A single tryptophan lies near the C-terminus of the excreted virulence factor EspC, a type VII ESX protein from Saccharopolyspora, and its indole is the largest side chain in a mostly helical binding site. The target sequence, which may represent one domain of the protein, was paired with a 91-residue minibinder.

Target: MAEVEPEEIERCGLEVGNAADELAAAARGLIDSGCELGARVVRAVAAVRDFGDGLESTARGWSATE

Starting design: SRKEKIKDLKEVLEIFKQKFRKLKEIHELASELIEEAEKDSSEKAKKIIKNLKKIIKKLKKVAKKVKKQIKKVRKRLKKEEEEEEEEEEES

This is the structural model for those sequences.
């Protein structure tokens, strides 16, 4: 039976956050242009990063209850 | 106490379920942005699409791991509930 592995979920959160940073870097020029697509990408980056941070926090909280 | 641990496990399970639902929402958002960006043939739009597709690929892998974690927490919660029931019957 596989054991609960909170460190794996924490790593997933870090990887998601890194992916958000890559998207932000790739979208920098579009964001600077002020176009509507750029604004939507900024909101998506924030959502992805917040989700990644949330996974890290959840995993750490789980580890503490063990 | 075992009852407090059961309560804590239920709370963690609900939080993981909320994260799984949020993950699906973000997946849909990224897909919508890809569709919008595909209408633009610029090199900047192509770069964004490439990175959005990377995000979707990572989210799919994360979704599988989060779903697997939810199943593990449910199994542990069920075990703790069974042990609590046994302790009450023995006392």
């Amino acid at each position: 039976m596989a054991e609960v592995e909170p460190e794996e979920i924490e790593r997933c959160g870090l990887e998601v956050g890194n992916a958000a940073d890559e998207l932000a870097a790739a979208a920098r020029g579009l964001i600077d242009s002020g176009c509507e697509l750029g604004a939507r990408v900024v909101r998506a980056v924030a959502a992805v990063r917040d989700f990644g941070d949330g996974l890290e926090s959840t995993a750490r909280g789980w580890s503490a209850t063990e | 106490s075992r009852k407090e641990k059961i309560k804590d496990l239920k709370e963690v399970l609900e939080i993981f379920k909320q994260k799984f639902r949020k993950l699906k929402e973000i997946h849909e958002l990224a897909s919508e942005l890809i569709e919008e960006a595909e209408k633009d043939s610029s090199e900047k739009a192509k770069k964004i699409i490439k990175n959005l597709k990377k995000i979707i690929k990572k989210l799919k892998k994360v979704a599988k791991k989060v779903k697997k974690q939810i199943k593990k927490v449910r199994k542990r919660l069920k075990k703790e509930e069974e042990e609590e029931e046994e302790e009450e019957e023995e006392s």

All structures were computed, and every effect was inferred by comparing modelled interfaces, with nothing measured experimentally. The binder began with two helices against the target. The first ran from target Trp62 past Thr58 and Phe51 to Arg40, and the second returned by way of target Leu30, Leu23 and Cys12. At each step a script made one or more substitutions in the parent, meaning the best design up to that point.

The first step, L52Q, was predicted to be tolerated, with no clear change from the parent. Leu52 on the binder's second helix had rested against target Leu23, whereas glutamine only grazed Leu23 and Ala44. Binder Lys22 meanwhile exchanged its contact with target Phe51 for a salt bridge to Asp50. Gains elsewhere may have balanced the weaker packing, and the starting design remained the parent.

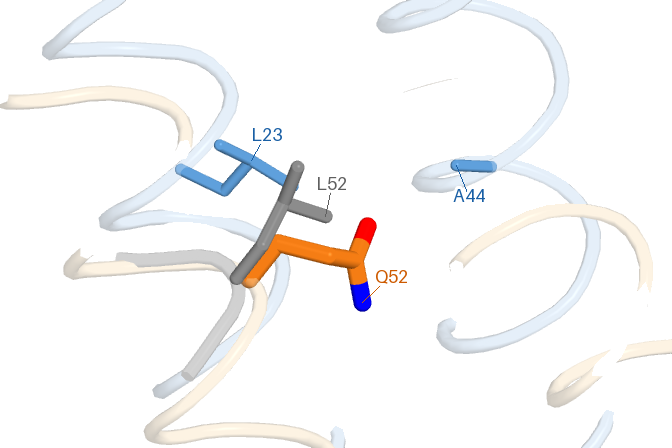
L52Q beside target Leu23 and Ala44, with the old side chain in gray, the new one in orange and target residues in blue. Throughout, dashed lines are the polar contacts of just the one model drawn; the discussion ignores those that don't recur across predictions.

I48K underperformed in silico and was discarded. Ile48, also on the second helix, had covered target Ala27 and Leu30, but lysine kept only Leu30. The binder shifted, and its Lys22 and Ile26 both lost target Phe51. A flexible, charged side chain was probably a poor replacement for a branched hydrocarbon on this nonpolar patch.

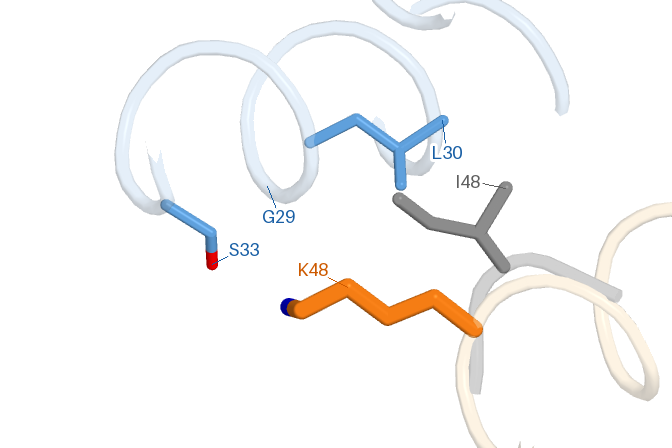
I48K near target Gly29, Leu30 and Ser33, with the old binder laid onto the new pose.

K22P+K47A+N51H left predicted affinity essentially unchanged and was not retained. Binder Pro22 and Ala47 made no lasting contacts where the lysines had touched target Phe51 and Ala26, respectively. Binder His51 kept the asparagine's contact with target Leu23 and added Ala26. Proline usually strains a helix, so the neutral result may have concealed opposing effects.

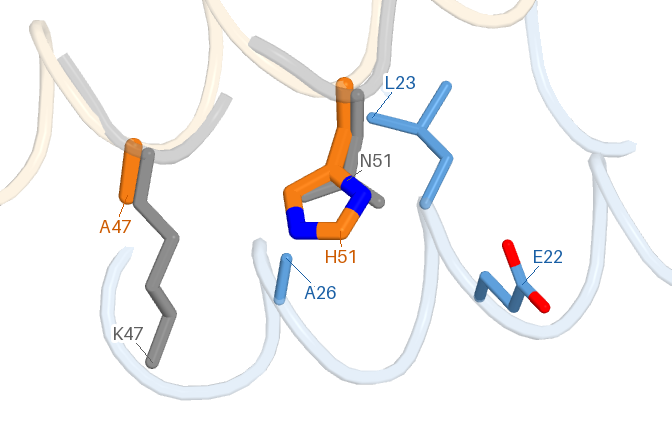
N51H and K47A with target Glu22, Leu23 and Ala26.

I26V outperformed the parent in silico and replaced it. In the first helix, Ile26 had touched target Ala47, Val48 and Phe51, while the shorter valine touched only Val48. Binder Ile48 gained target Val41, although contacts with target Leu37 and Glu3 disappeared. The contacts alone did not explain the improvement, but removing a methyl group may have let the helices settle more comfortably.

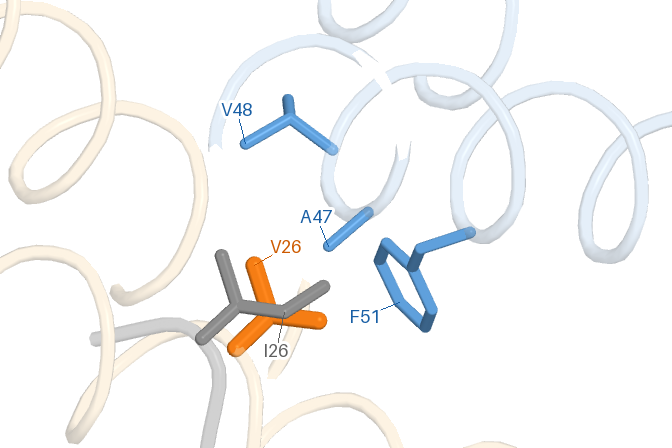
I26V facing target Ala47, Val48 and Phe51.

Predicted affinity was higher again with K19D, which was carried forward. Lys19 of the first helix had lain against target Gly54. Aspartate instead touched target Leu55 and formed a hydrogen bond with Thr58, and binder Val26 reached target Ala47. The short carboxylate appeared well placed to accept a bond from the threonine hydroxyl, which lysine could not do.

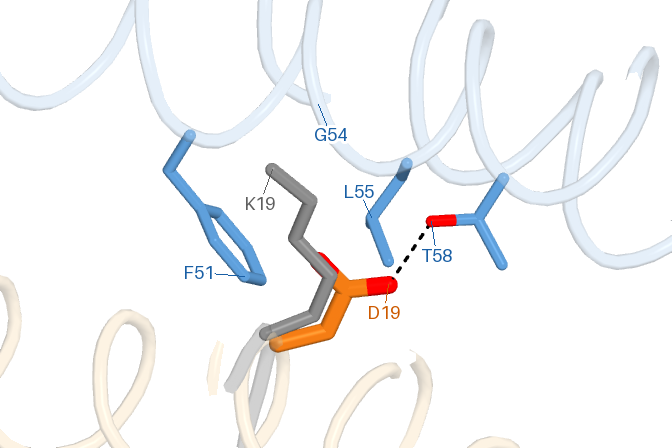
K19D with target Phe51, Gly54, Leu55 and Thr58.

D19G+D40Q+L59A was predicted to be severely damaging and was rejected. Binder Gly19 lost the hydrogen bond to target Thr58, and Ala59 lost the leucine's packing against target Phe51. In the binder's loop, Gln40 gave up a marginal contact with target Leu37. The binder also moved on the target. Removing a polar anchor and hydrophobic bulk together could account for the decline, but the shares of the three substitutions were not separable.

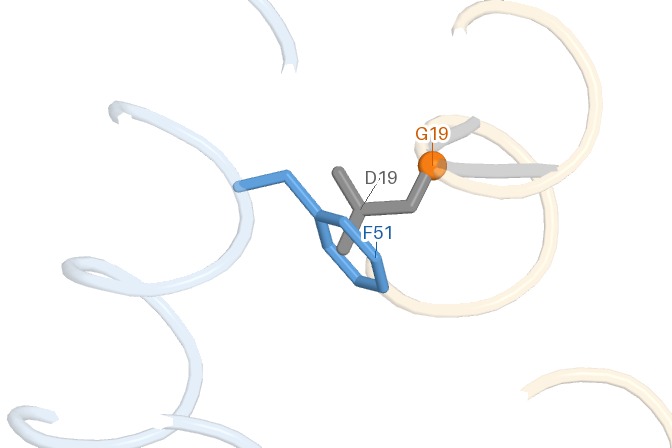
D19G near target Phe51, with the old binder laid onto the new pose.

With L23F+I55V+K65T, the design performed about as well in silico as the parent, which was kept. Binder Phe23 met target Phe51 as the leucine had. On the second helix, Val55 retained target Leu23 and Val48 but lost Ala19, and Thr65 stayed against target Glu8 and Cys12 without the lysine's salt bridge to Glu8. The larger ring and the two shorter side chains thus brought no net benefit.

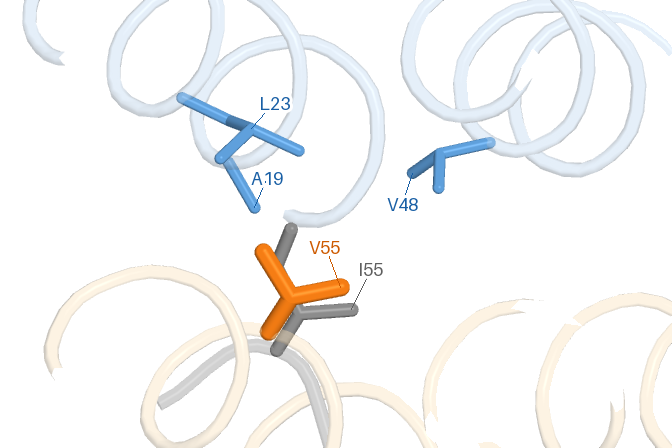
I55V with target Ala19, Leu23 and Val48.

Predicted affinity was far lower for V26D+L33F+K47A, and the combination was dropped. Binder Asp26 scarcely reached target Ala47 and Val48, against which valine had packed. Binder Phe33 preserved the leucine's contacts with target Arg40 and Val41, while Ala47 of the binder lost target Ala26. A carboxylate facing a nonpolar surface was a plausible cause, particularly as K47A had appeared in a neutral combination, although none of the three was tested alone.

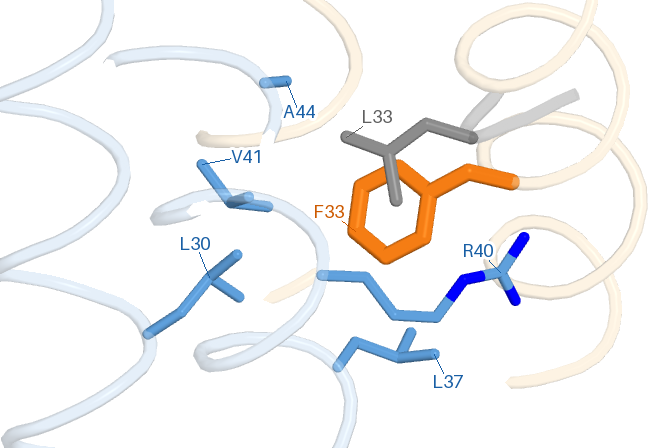
L33F among target Leu30, Leu37, Arg40, Val41 and Ala44.

Q69H was predicted to make little difference, and the parent stood. Late in the second helix, histidine touched target Val4 and Ile9 just as glutamine had. Binder Lys54 gained a salt bridge to target Glu22 while binder Lys58 lost target Glu15. Either polar side chain seemed able to cover this end of the site.

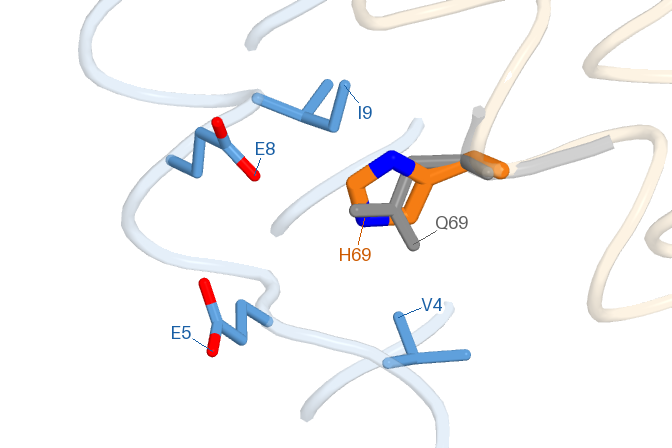
Q69H with target Val4, Glu5, Glu8 and Ile9.

I48T lowered predicted affinity and was set aside. Binder Ile48 had spanned target Leu23, Ala27 and Leu30, whereas threonine touched Leu30 and Val41. A new hydrogen bond from binder Lys44 to target Ser33 did not compensate. Like lysine before it, threonine lost Ala27, suggesting that the position needed a nonpolar side chain of isoleucine's shape and reach.

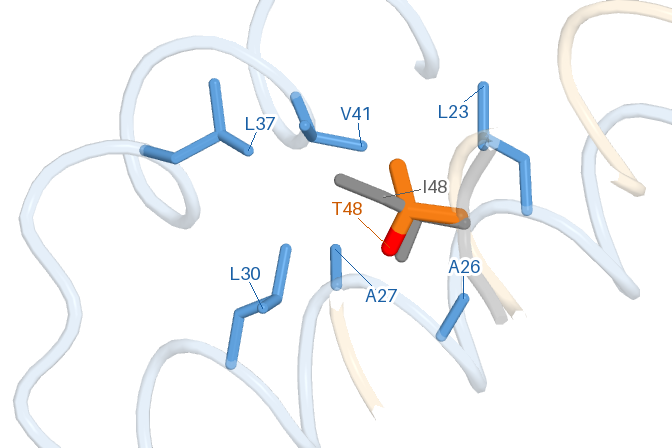
I48T with target Leu23, Ala26, Ala27, Leu30, Leu37 and Val41.

R76Y had no appreciable effect in silico and was not adopted. Near the end of the binder's second helix, neither the parent's arginine nor the tyrosine held a persistent contact with the target. Binder Lys72 regained target Glu3, but the added ring found no partner, consistent with the neutral outcome.

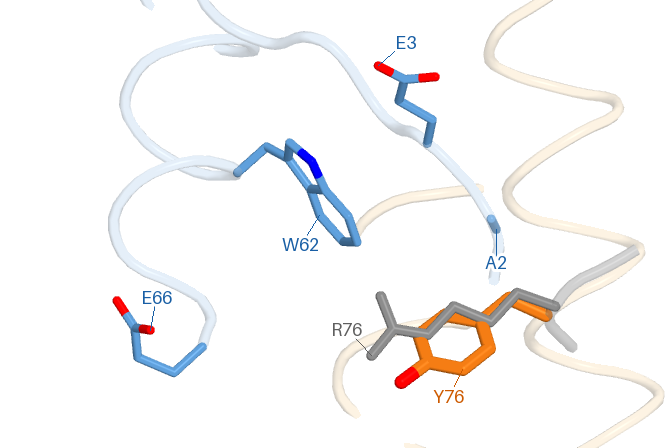
R76Y with target Ala2, Glu3, Trp62 and Glu66.

I55V on its own was predicted to be advantageous and became the parent. Valine kept target Ala19 and Val48 while releasing Leu23. Along the first helix, binder Asp19 gained target Gly54, Lys22 gained Asp50, and Glu32 formed a salt bridge with Arg40, although the second helix lost some contacts. As at position 26, a smaller branched residue may have improved the overall seating. The earlier neutral combination containing I55V suggested that L23F, K65T or both had masked this benefit.

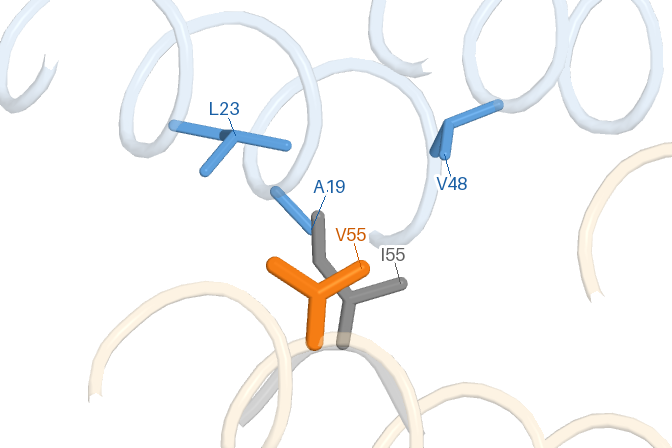
I55V beside target Ala19, Leu23 and Val48.

The design carrying V26T underperformed in silico and was not kept. Threonine touched target Ala47 and Val48 just as valine had, but the binder's Asp19 lost target Gly54 and its Glu32 lost the salt bridge to Arg40. Because the two side chains are nearly identical in shape, the likely cost lay in placing a hydroxyl against a nonpolar surface.

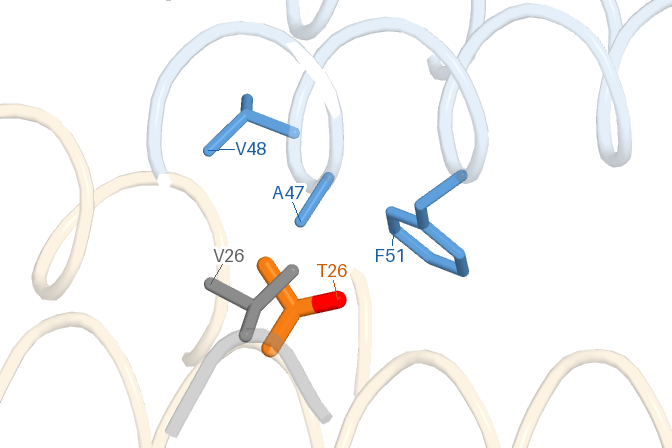
V26T facing target Ala47, Val48 and Phe51.

L59Q caused a large fall in predicted affinity and was rejected. Leu59 of the second helix had bridged target Val16 and Phe51, and glutamine retained only Phe51. Binder Val66 also lost target Ile9, and a new salt bridge between binder Lys72 and target Glu5 did not make up the deficit. An amide was probably costly to bury among these hydrophobic residues.

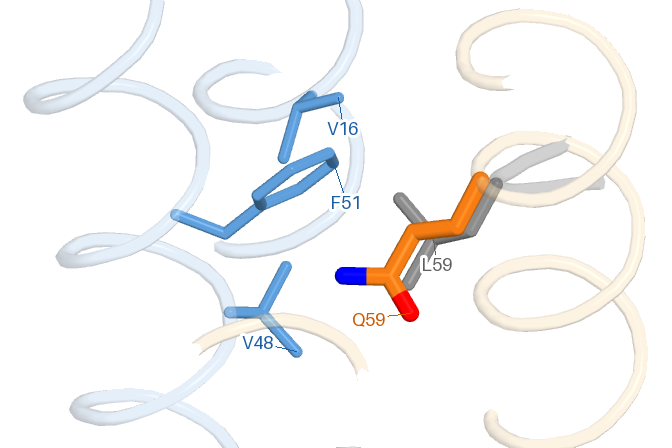
L59Q with target Val16, Val48 and Phe51.

L33Q was predicted to be strongly damaging, so the parent was retained. Toward the end of the first helix, Leu33 had nestled against target Leu37, Arg40 and Val41. Glutamine touched only Arg40, and the neighbouring salt bridge from binder Glu32 was lost. Its amide appeared unable to replace the nonpolar packing against Leu37 and Val41.

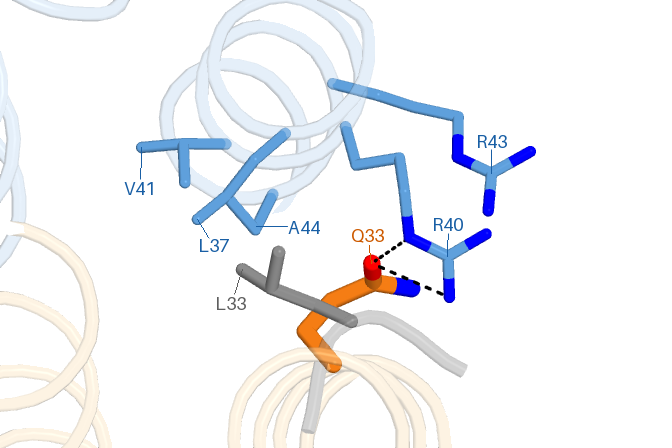
L33Q with target Leu37, Arg40, Val41, Arg43 and Ala44.

L9I+V62L+R76I outperformed the parent in silico and was adopted. Binder Ile9 reached target Trp62, where leucine had made no stable contact in the parent. Binder Ile76 also packed against Trp62, in place of the salt bridge that arginine made to Glu66 in this parent. Binder Leu62 kept target Cys12 and Val16 and exchanged Phe51 for Glu15, while binder Leu59 moved from Phe51 to Val48. Better hydrophobic cover of the indole was a reasonable explanation, but no individual substitution could be credited.

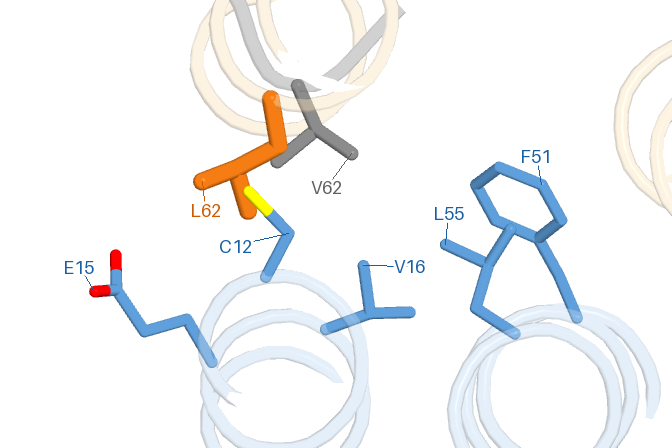
V62L with target Cys12, Glu15, Val16, Phe51 and Leu55.

That design was the best overall, carrying L9I+K19D+I26V+I55V+V62L+R76I. It far outperformed the starting design in silico, and its interface was predicted with confidence.

Final design: SRKEKIKDIKEVLEIFKQDFRKLKEVHELASELIEEAEKDSSEKAKKIIKNLKKVIKKLKKLAKKVKKQIKKVRKILKKEEEEEEEEEEES

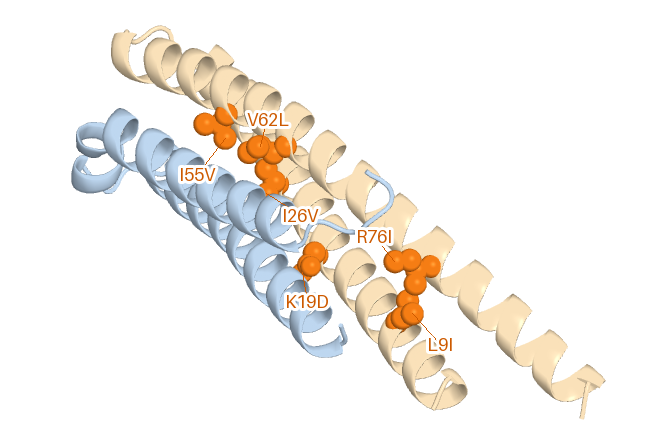
The final complex, with the target in pale blue, the binder in pale orange and side chains that differ from the start as orange spheres.

Taken together, the predictions favored an extended hydrophobic face on both binder helices. The clearest requirements were leucine at binder position 33, against target Leu37 and Val41, leucine at 59, against Val16 and Val48, and isoleucine at 48, against Ala27. At positions 26 and 55, facing target Ala47, Val48 and Ala19, valine was preferred to isoleucine. The best model also surrounded target Trp62 with aliphatic residues at binder positions 9, 12, 73 and 76, placed binder Leu62 against Cys12 and Val16, and covered Phe51 with binder Phe20 and Leu23, although these contacts were not assessed singly.

Polar residues were favored where the target offered a partner, most clearly binder Asp19 at the hydroxyl of Thr58. Salt bridges from binder Lys22, Glu32, Lys58 and Lys72 to target Asp50, Arg40, Glu22 and Glu5, respectively, completed the modelled interface, and positions 52 and 69 allowed some variation. The predictions argued against polar or charged side chains at binder positions 26, 33, 48 and 59, even when they resembled the nonpolar residue in size or were accompanied by a new polar contact elsewhere.